Minibinder design against an HD-GYP domain-containing protein

The starting design was a 63-residue minibinder of three helices, with the first and third lying against a largely helical surface of its target, an HD-GYP domain-containing protein from Epsilonproteobacteria. All structures and binding outcomes here were predicted computationally, not measured in a laboratory.

Target sequence: MKDINKEIDIAFEKKFLDDFIVMLKLYKPYLHDKINQTGIISTMIGKALGIEEPQYYLAGYYANVGLMSVGNLISKSGHLTEDEYAVVKRHPVLGSEYLERKGLKLCADYTYFHHEMPDGSGYFKESNYPKEAAYINIADVFQGCVTPKPYRPPLTIREAIKATLDDYRSYIMIDQNEVAEIEKVLRAFYETL

Starting design: GEEERERDKQRVINFLEDWLADLRAKPGADPEIIRLVEEAIRLLRQNDPSVVEIWVKIFQLIP

Folding the sequences together gives this model.
């Protein structure tokens, strides 16, 4: 019975998001697919690694909701200006602030940090963050690699695995066994495409 | 196709109308959220893509 209210809140927020993003299928279908597929890949990673925290399974779906305020910029075939890129980099904040208001602090943190990198080169230049955000980063990057863009076809599976996982092979918070399990998940997701 | 698009549009309108009914039924609902949900329904029925901007505002205001 412990945490039943939080589990109800998480189930509500997942259903709410599913209904909420159907509007994006009408006007921003690329963004709808990015939100949904990142959540699916994140979920597959979590199940393979035995993650028990229920807020993790919500965070992958909420990670990219903030892109709805800049959706035209992310589907643009040309380069972004520095100002445009600065706006895009803030997208983790919209979802994270929403989740904070819902009292889902872990979910908010996983969402906020999901563009951070082990070497501190990410959007907010943070290197001290929960490794669950790294799993969501992996899901998000892989989704981008294996989906077509206006200016390039999807990457090959070999290219996508390299682009997604090479920065994590020496990351002390994720051991070699976890990287190997994650790779199996990414290949399994790829076979569903 | 056009049939799937119409089903998705109707699904969103149904979701918003159900939510609007809940907002109106509960004391203390934010009147700005009510206004924005009403505007979103109107824009969807008109096939007006500016509903996306309303969506962002709604998401920012939900307590």

On binder helix 1, E4 and D8 formed salt bridges with target K25, and R11 with target D19, while V12 and F15 covered a patch around target F16, F20, V22 and M23. On helix 3, W55 rested on target F20 and M23, and F59 sat among target F20, Y62, V65, M68, L94 and Y98. The binder's C-terminal backbone hydrogen-bonded to target R101 and K102. Each mutant was made from the best design so far, called the incumbent. Residues belong to the binder unless marked as the target's.

1. R5G, R11F, D48V and P63W gave a far poorer predicted binder. The mutant could not be placed reliably on the target. Phenylalanine cannot replace the salt bridge from R11 to target D19, and glycine lacks the side chain that R5 laid against target L26, so either loss may have contributed.

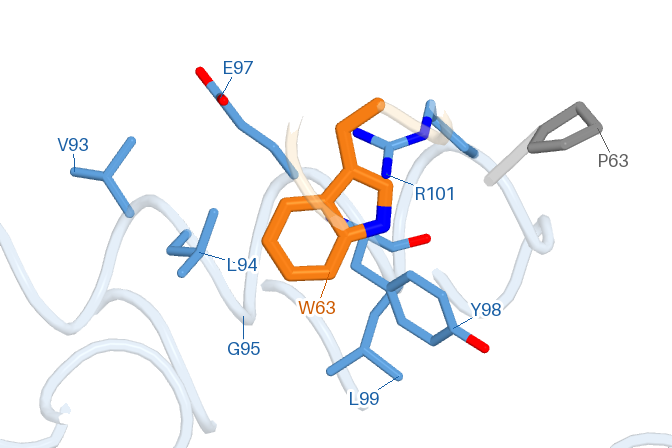
P63W laid onto the earlier pose near target L94, Y98 and R101, with the old side chain gray, the new one orange and target residues blue. Here and below, any dashes link polar atoms that lie close in one sampled model; the discussion ignores those that don't recur across predictions.

2. With E4W, K9W, R11H and W55M, the design was a much poorer predicted binder and had no dependable pose. The edits removed charged partners of target K25 and D19, along with the ring lying on target F20 and M23, plausibly loosening both contact helices at once.

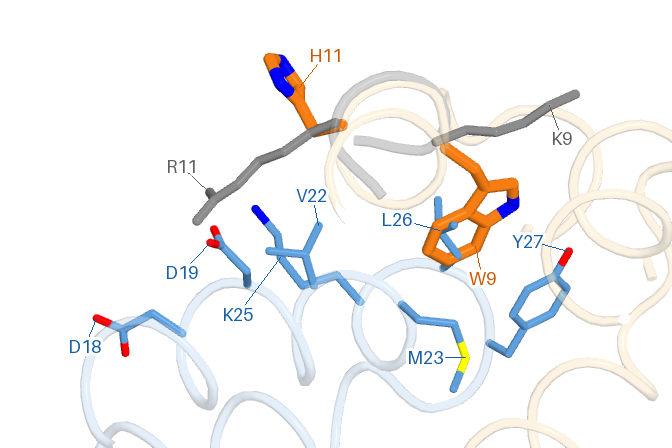
R11H and K9W laid onto the earlier pose, near target D19, V22 and L26.

3. Combining R5W, W19I, P49L and F59Y produced a far poorer predicted binder. Its placement was too uncertain to show new contacts. W19 had touched target F16, and P49 target Y27, while tyrosine would bring a hydroxyl into the mostly nonpolar site of F59. No single cause could be identified.

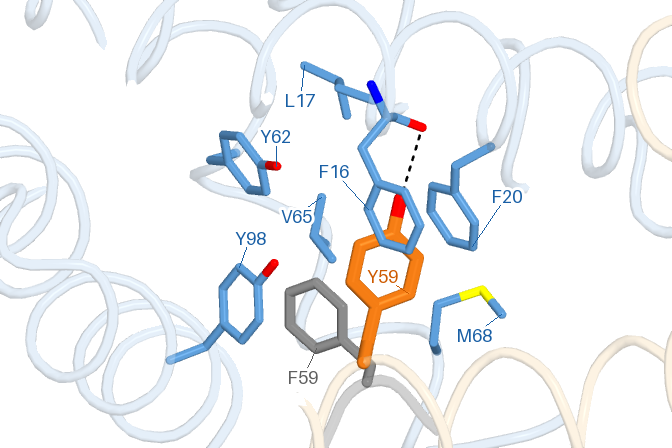
F59Y among target F20, Y62, V65, M68 and Y98.

4. The mutant carrying K9E, L44I, F59W and P63I was a much poorer predicted binder. W59 still met target V65, M68 and L94, but lost target F20, Y62 and Y98, suggesting that the larger ring fitted badly. I63 gained a backbone hydrogen bond to target R101 as positions 59 and 60 lost theirs, and E9 only grazed target L26, where K9 had rested.

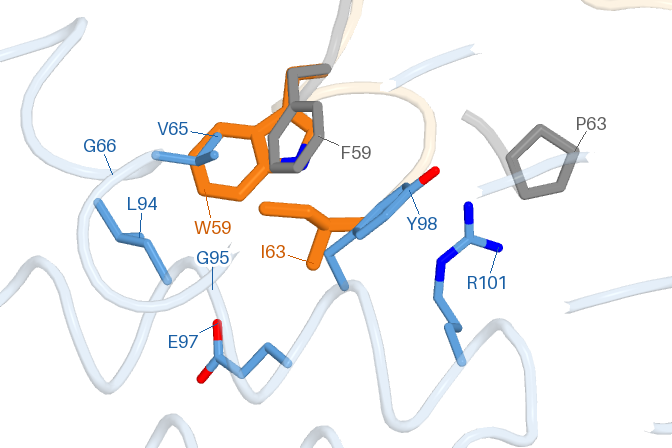
F59W and P63I with target V65, L94, Y98 and R101.

5. R45K, W55F and F59M made a better predicted binder, which became the incumbent. F55 stayed on target F20 and M23 without the tryptophan's hydrogen bond to the target backbone. M59 kept target F20, V65, L94 and Y98 but gave up target Y62 and M68, and position 45 remained off the interface. A smaller ring and a flexible chain may have fitted together more easily, though no edit was tested alone.

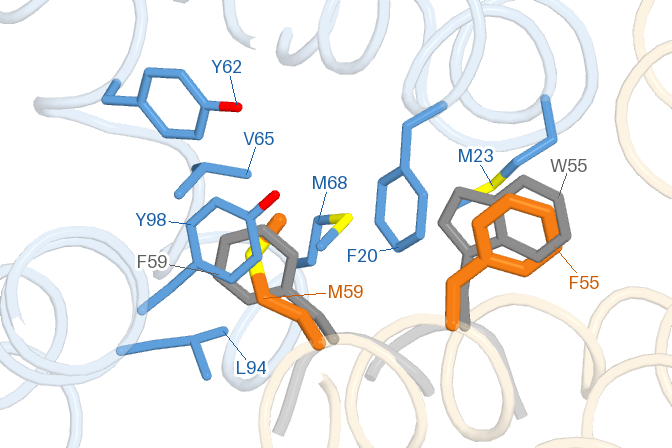
F59M and W55F beside target F20, M23, V65, L94 and Y98.

6. R5E, F15H, Q60W and P63A yielded a poorer predicted binder. H15 hydrogen-bonded to target D19 but left target F16 and F20, and the salt bridge from R11 to target D19 disappeared. New contacts, including a hydrogen bond from W60 to target S69, apparently did not compensate.

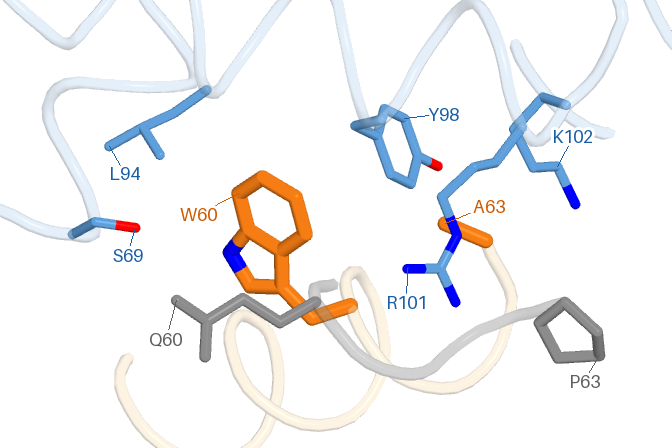
Q60W and P63A near target S69, L94, Y98 and R101.

7. N47G alone gave a better predicted binder and was carried forward. This loop position only brushed target Y27 before and after, so contacts did not explain the gain. Glycine allows backbone angles that other residues disfavor, and it may have eased the turn into helix 3.

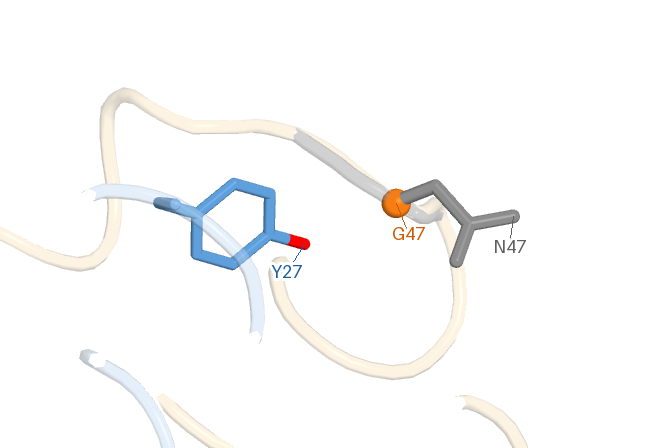
N47G next to target Y27.

8. After R5E, I33V and L44M, the design was a comparable predicted binder, and the incumbent stayed. M44 settled against target M23 and Y27, which leucine had hardly reached. E5 still touched target L26 but lost the hydrogen bond to its backbone, and position 33 made no steady contact. The effects may have been small or may have cancelled.

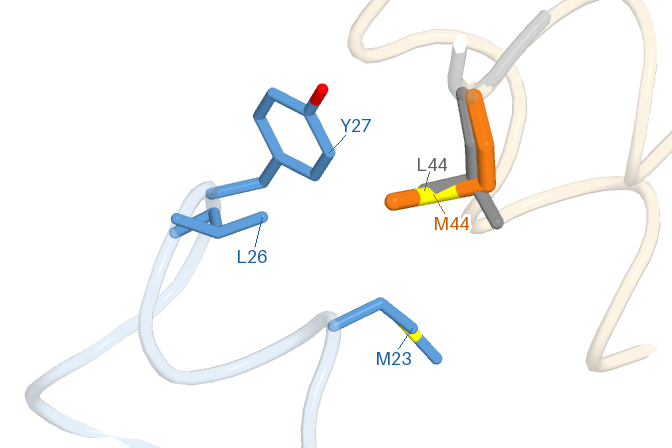
L44M with target M23, L26 and Y27.

9. E4P, R11D, D48S and F55Y resulted in a far poorer predicted binder. The pose shifted: D11 lost the arginine's contacts with target D19 and V22, R7 paired with target D19 instead, and Y55 additionally reached target F16. Repulsion between D11 and target D19 was one possible cause, but the other edits could have mattered as much.

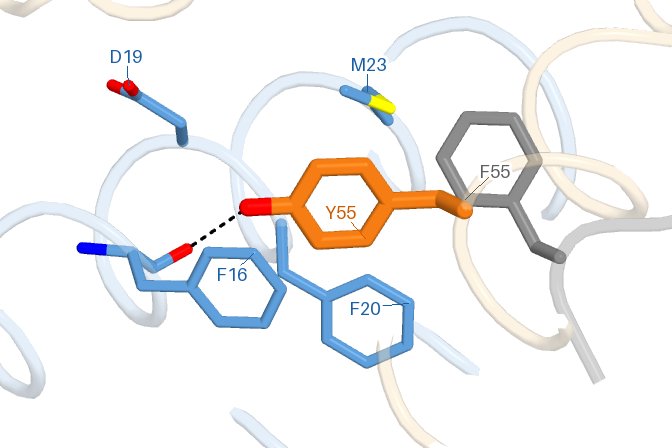
F55Y beside target F16, D19, F20 and M23.

10. Together, D8Y, F15L, V52T and I62T made a much poorer predicted binder, with no trustworthy placement. Tyrosine removed the charge that paired D8 with target K25. The threonines put hydroxyls where V52 had met target Y27 and M68 and where I62 had met target F16 and Y98, probably a poor match for those largely nonpolar surfaces.

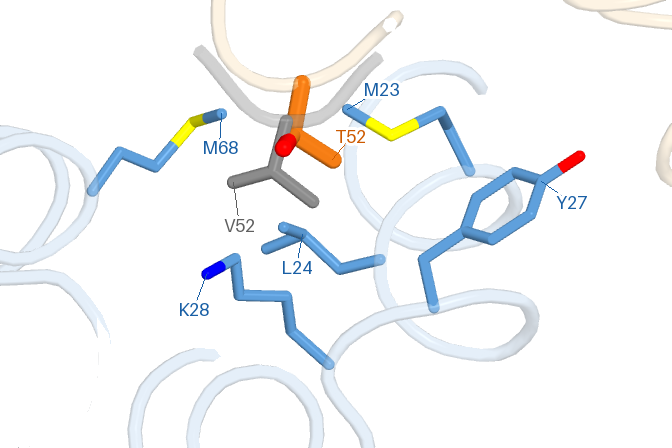
V52T near target M23, Y27 and M68.

11. The mutant with W19F, D22E, L44M and I58M was a better predicted binder and took over as incumbent. M58 lay on target F20 as isoleucine had, F19 lost the tryptophan's contact with target F16, M44 remained peripheral, and E22 made no steady contact. D8 gained contact with target L26, but these changes did not clearly explain the improvement.

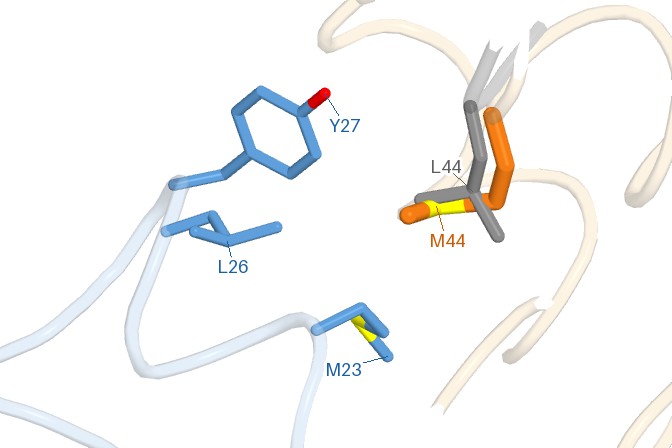
L44M alongside target M23, L26 and Y27.

12. R24K, A29G and F55W led to a far poorer predicted binder. Of these positions, only 55 touched the target. The restored tryptophan added target F16 and D19 to its contacts, but F15 lost target F20 and V52 lost target Y27. The larger ring may have displaced its neighbors.

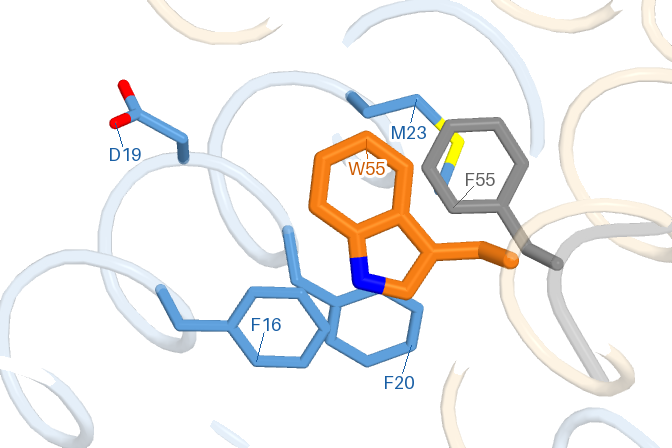
F55W with target F16, D19, F20 and M23.

13. Introducing R5E, D8E, P49M and F55V gave a much poorer predicted binder, for which no reliable pose emerged. Valine was probably too short to cover target F20 and M23 as F55 had, and lengthening D8 may have disturbed its salt bridge with target K25.

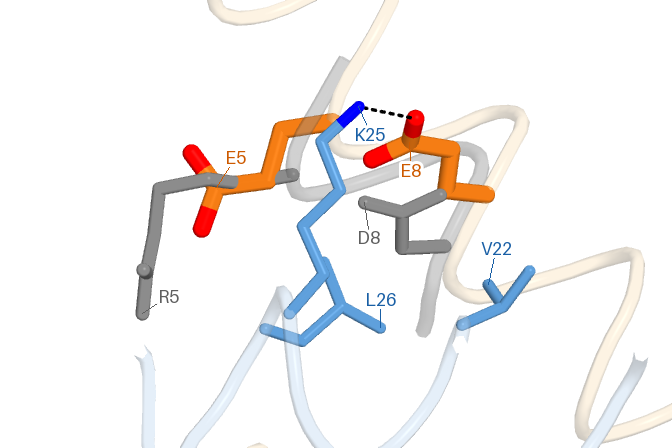
D8E and R5E near target V22, K25 and L26.

14. F55W, M59F and I62M made the design a far poorer predicted binder. Both restored aromatic rings touched more of the target, while M62 lost the isoleucine's contact with target Y98. As in mutant 12, D8, F15 and V52 lost their packing against target K25, F20 and Y27, respectively. The recurrence suggested crowding by W55, the edit the two shared.

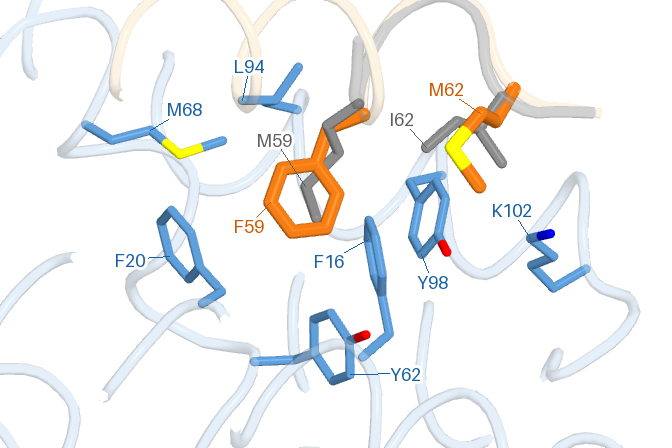
M59F and I62M among target F16, F20, Y62, L94 and Y98.

15. With E4M, F55H and L61E, the result was a poorer predicted binder. M4 lost the glutamate's salt bridge with target K25, and the bridge from R11 to target D19 also went. H55 kept target F20 and M23 and hydrogen-bonded to the backbone of target F16, which perhaps did not repay burying a polar ring. Position 61 remained at the fringe, near target R101.

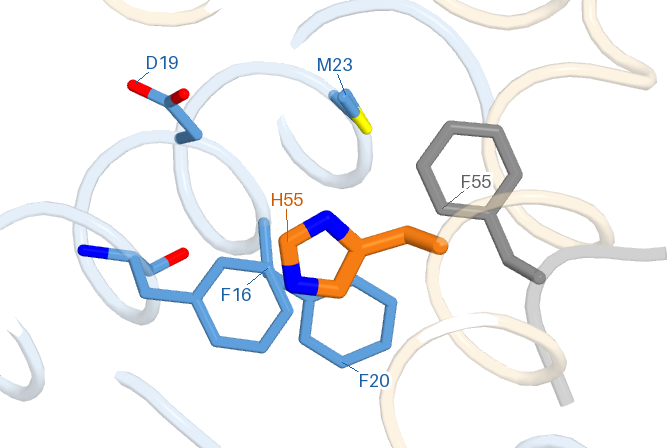
F55H beside target F16, F20 and M23.

16. D48S by itself produced a far poorer predicted binder. Both side chains only skimmed target Y27, although elsewhere I62 lost target F16. The local contacts did not explain so large a drop. Aspartate often stabilizes the start of a helix and may have done so for helix 3 better than serine. Its replacement could also have hurt mutants 1 and 9.

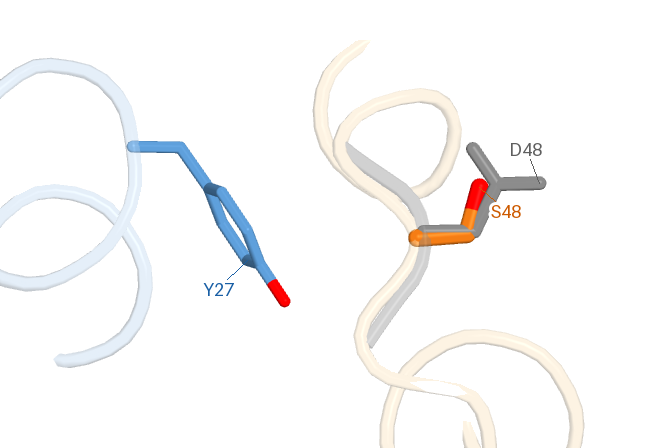
D48S next to target Y27.

The best design was mutant 11, a far better predicted binder than the start, with a confidently modelled interface. It carried W19F, D22E, L44M, R45K, N47G, W55F, I58M and F59M.

Final design: GEEERERDKQRVINFLEDFLAELRAKPGADPEIIRLVEEAIRLMKQGDPSVVEIFVKMMQLIP

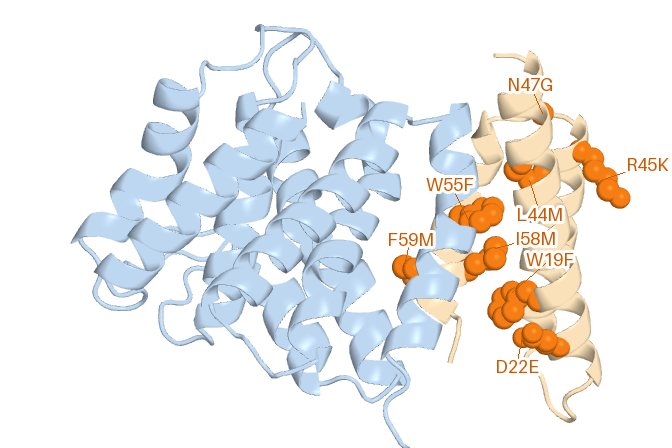
The final complex, with the target pale blue, the binder pale orange and side chains that differ from the start as orange spheres.

The predictions favored a hydrophobic center of moderate bulk: F15 on target F16 and F20, F55 on target F20 and M23, and flexible M59 among target F20, V65, L94 and Y98. Nonpolar V12, P49, V51, V52, V56, M58 and I62 surrounded it. At the edges, they favored acidic residues at 4 and 8 facing target K25, arginine at 11 facing target D19, and a C-terminal backbone within reach of target R101 and K102. Glycine at 47 and aspartate at 48 were the only preferences established by single edits, although both scarcely touched the target.

The predictions disfavored serine at 48 and, on the weaker evidence of combined edits, replacing D8, R11 or F15, putting an aromatic ring at 59, or exchanging F55 for a larger, more polar or much smaller side chain. Extra contacts at one position did not ensure a better predicted binder when others lost theirs.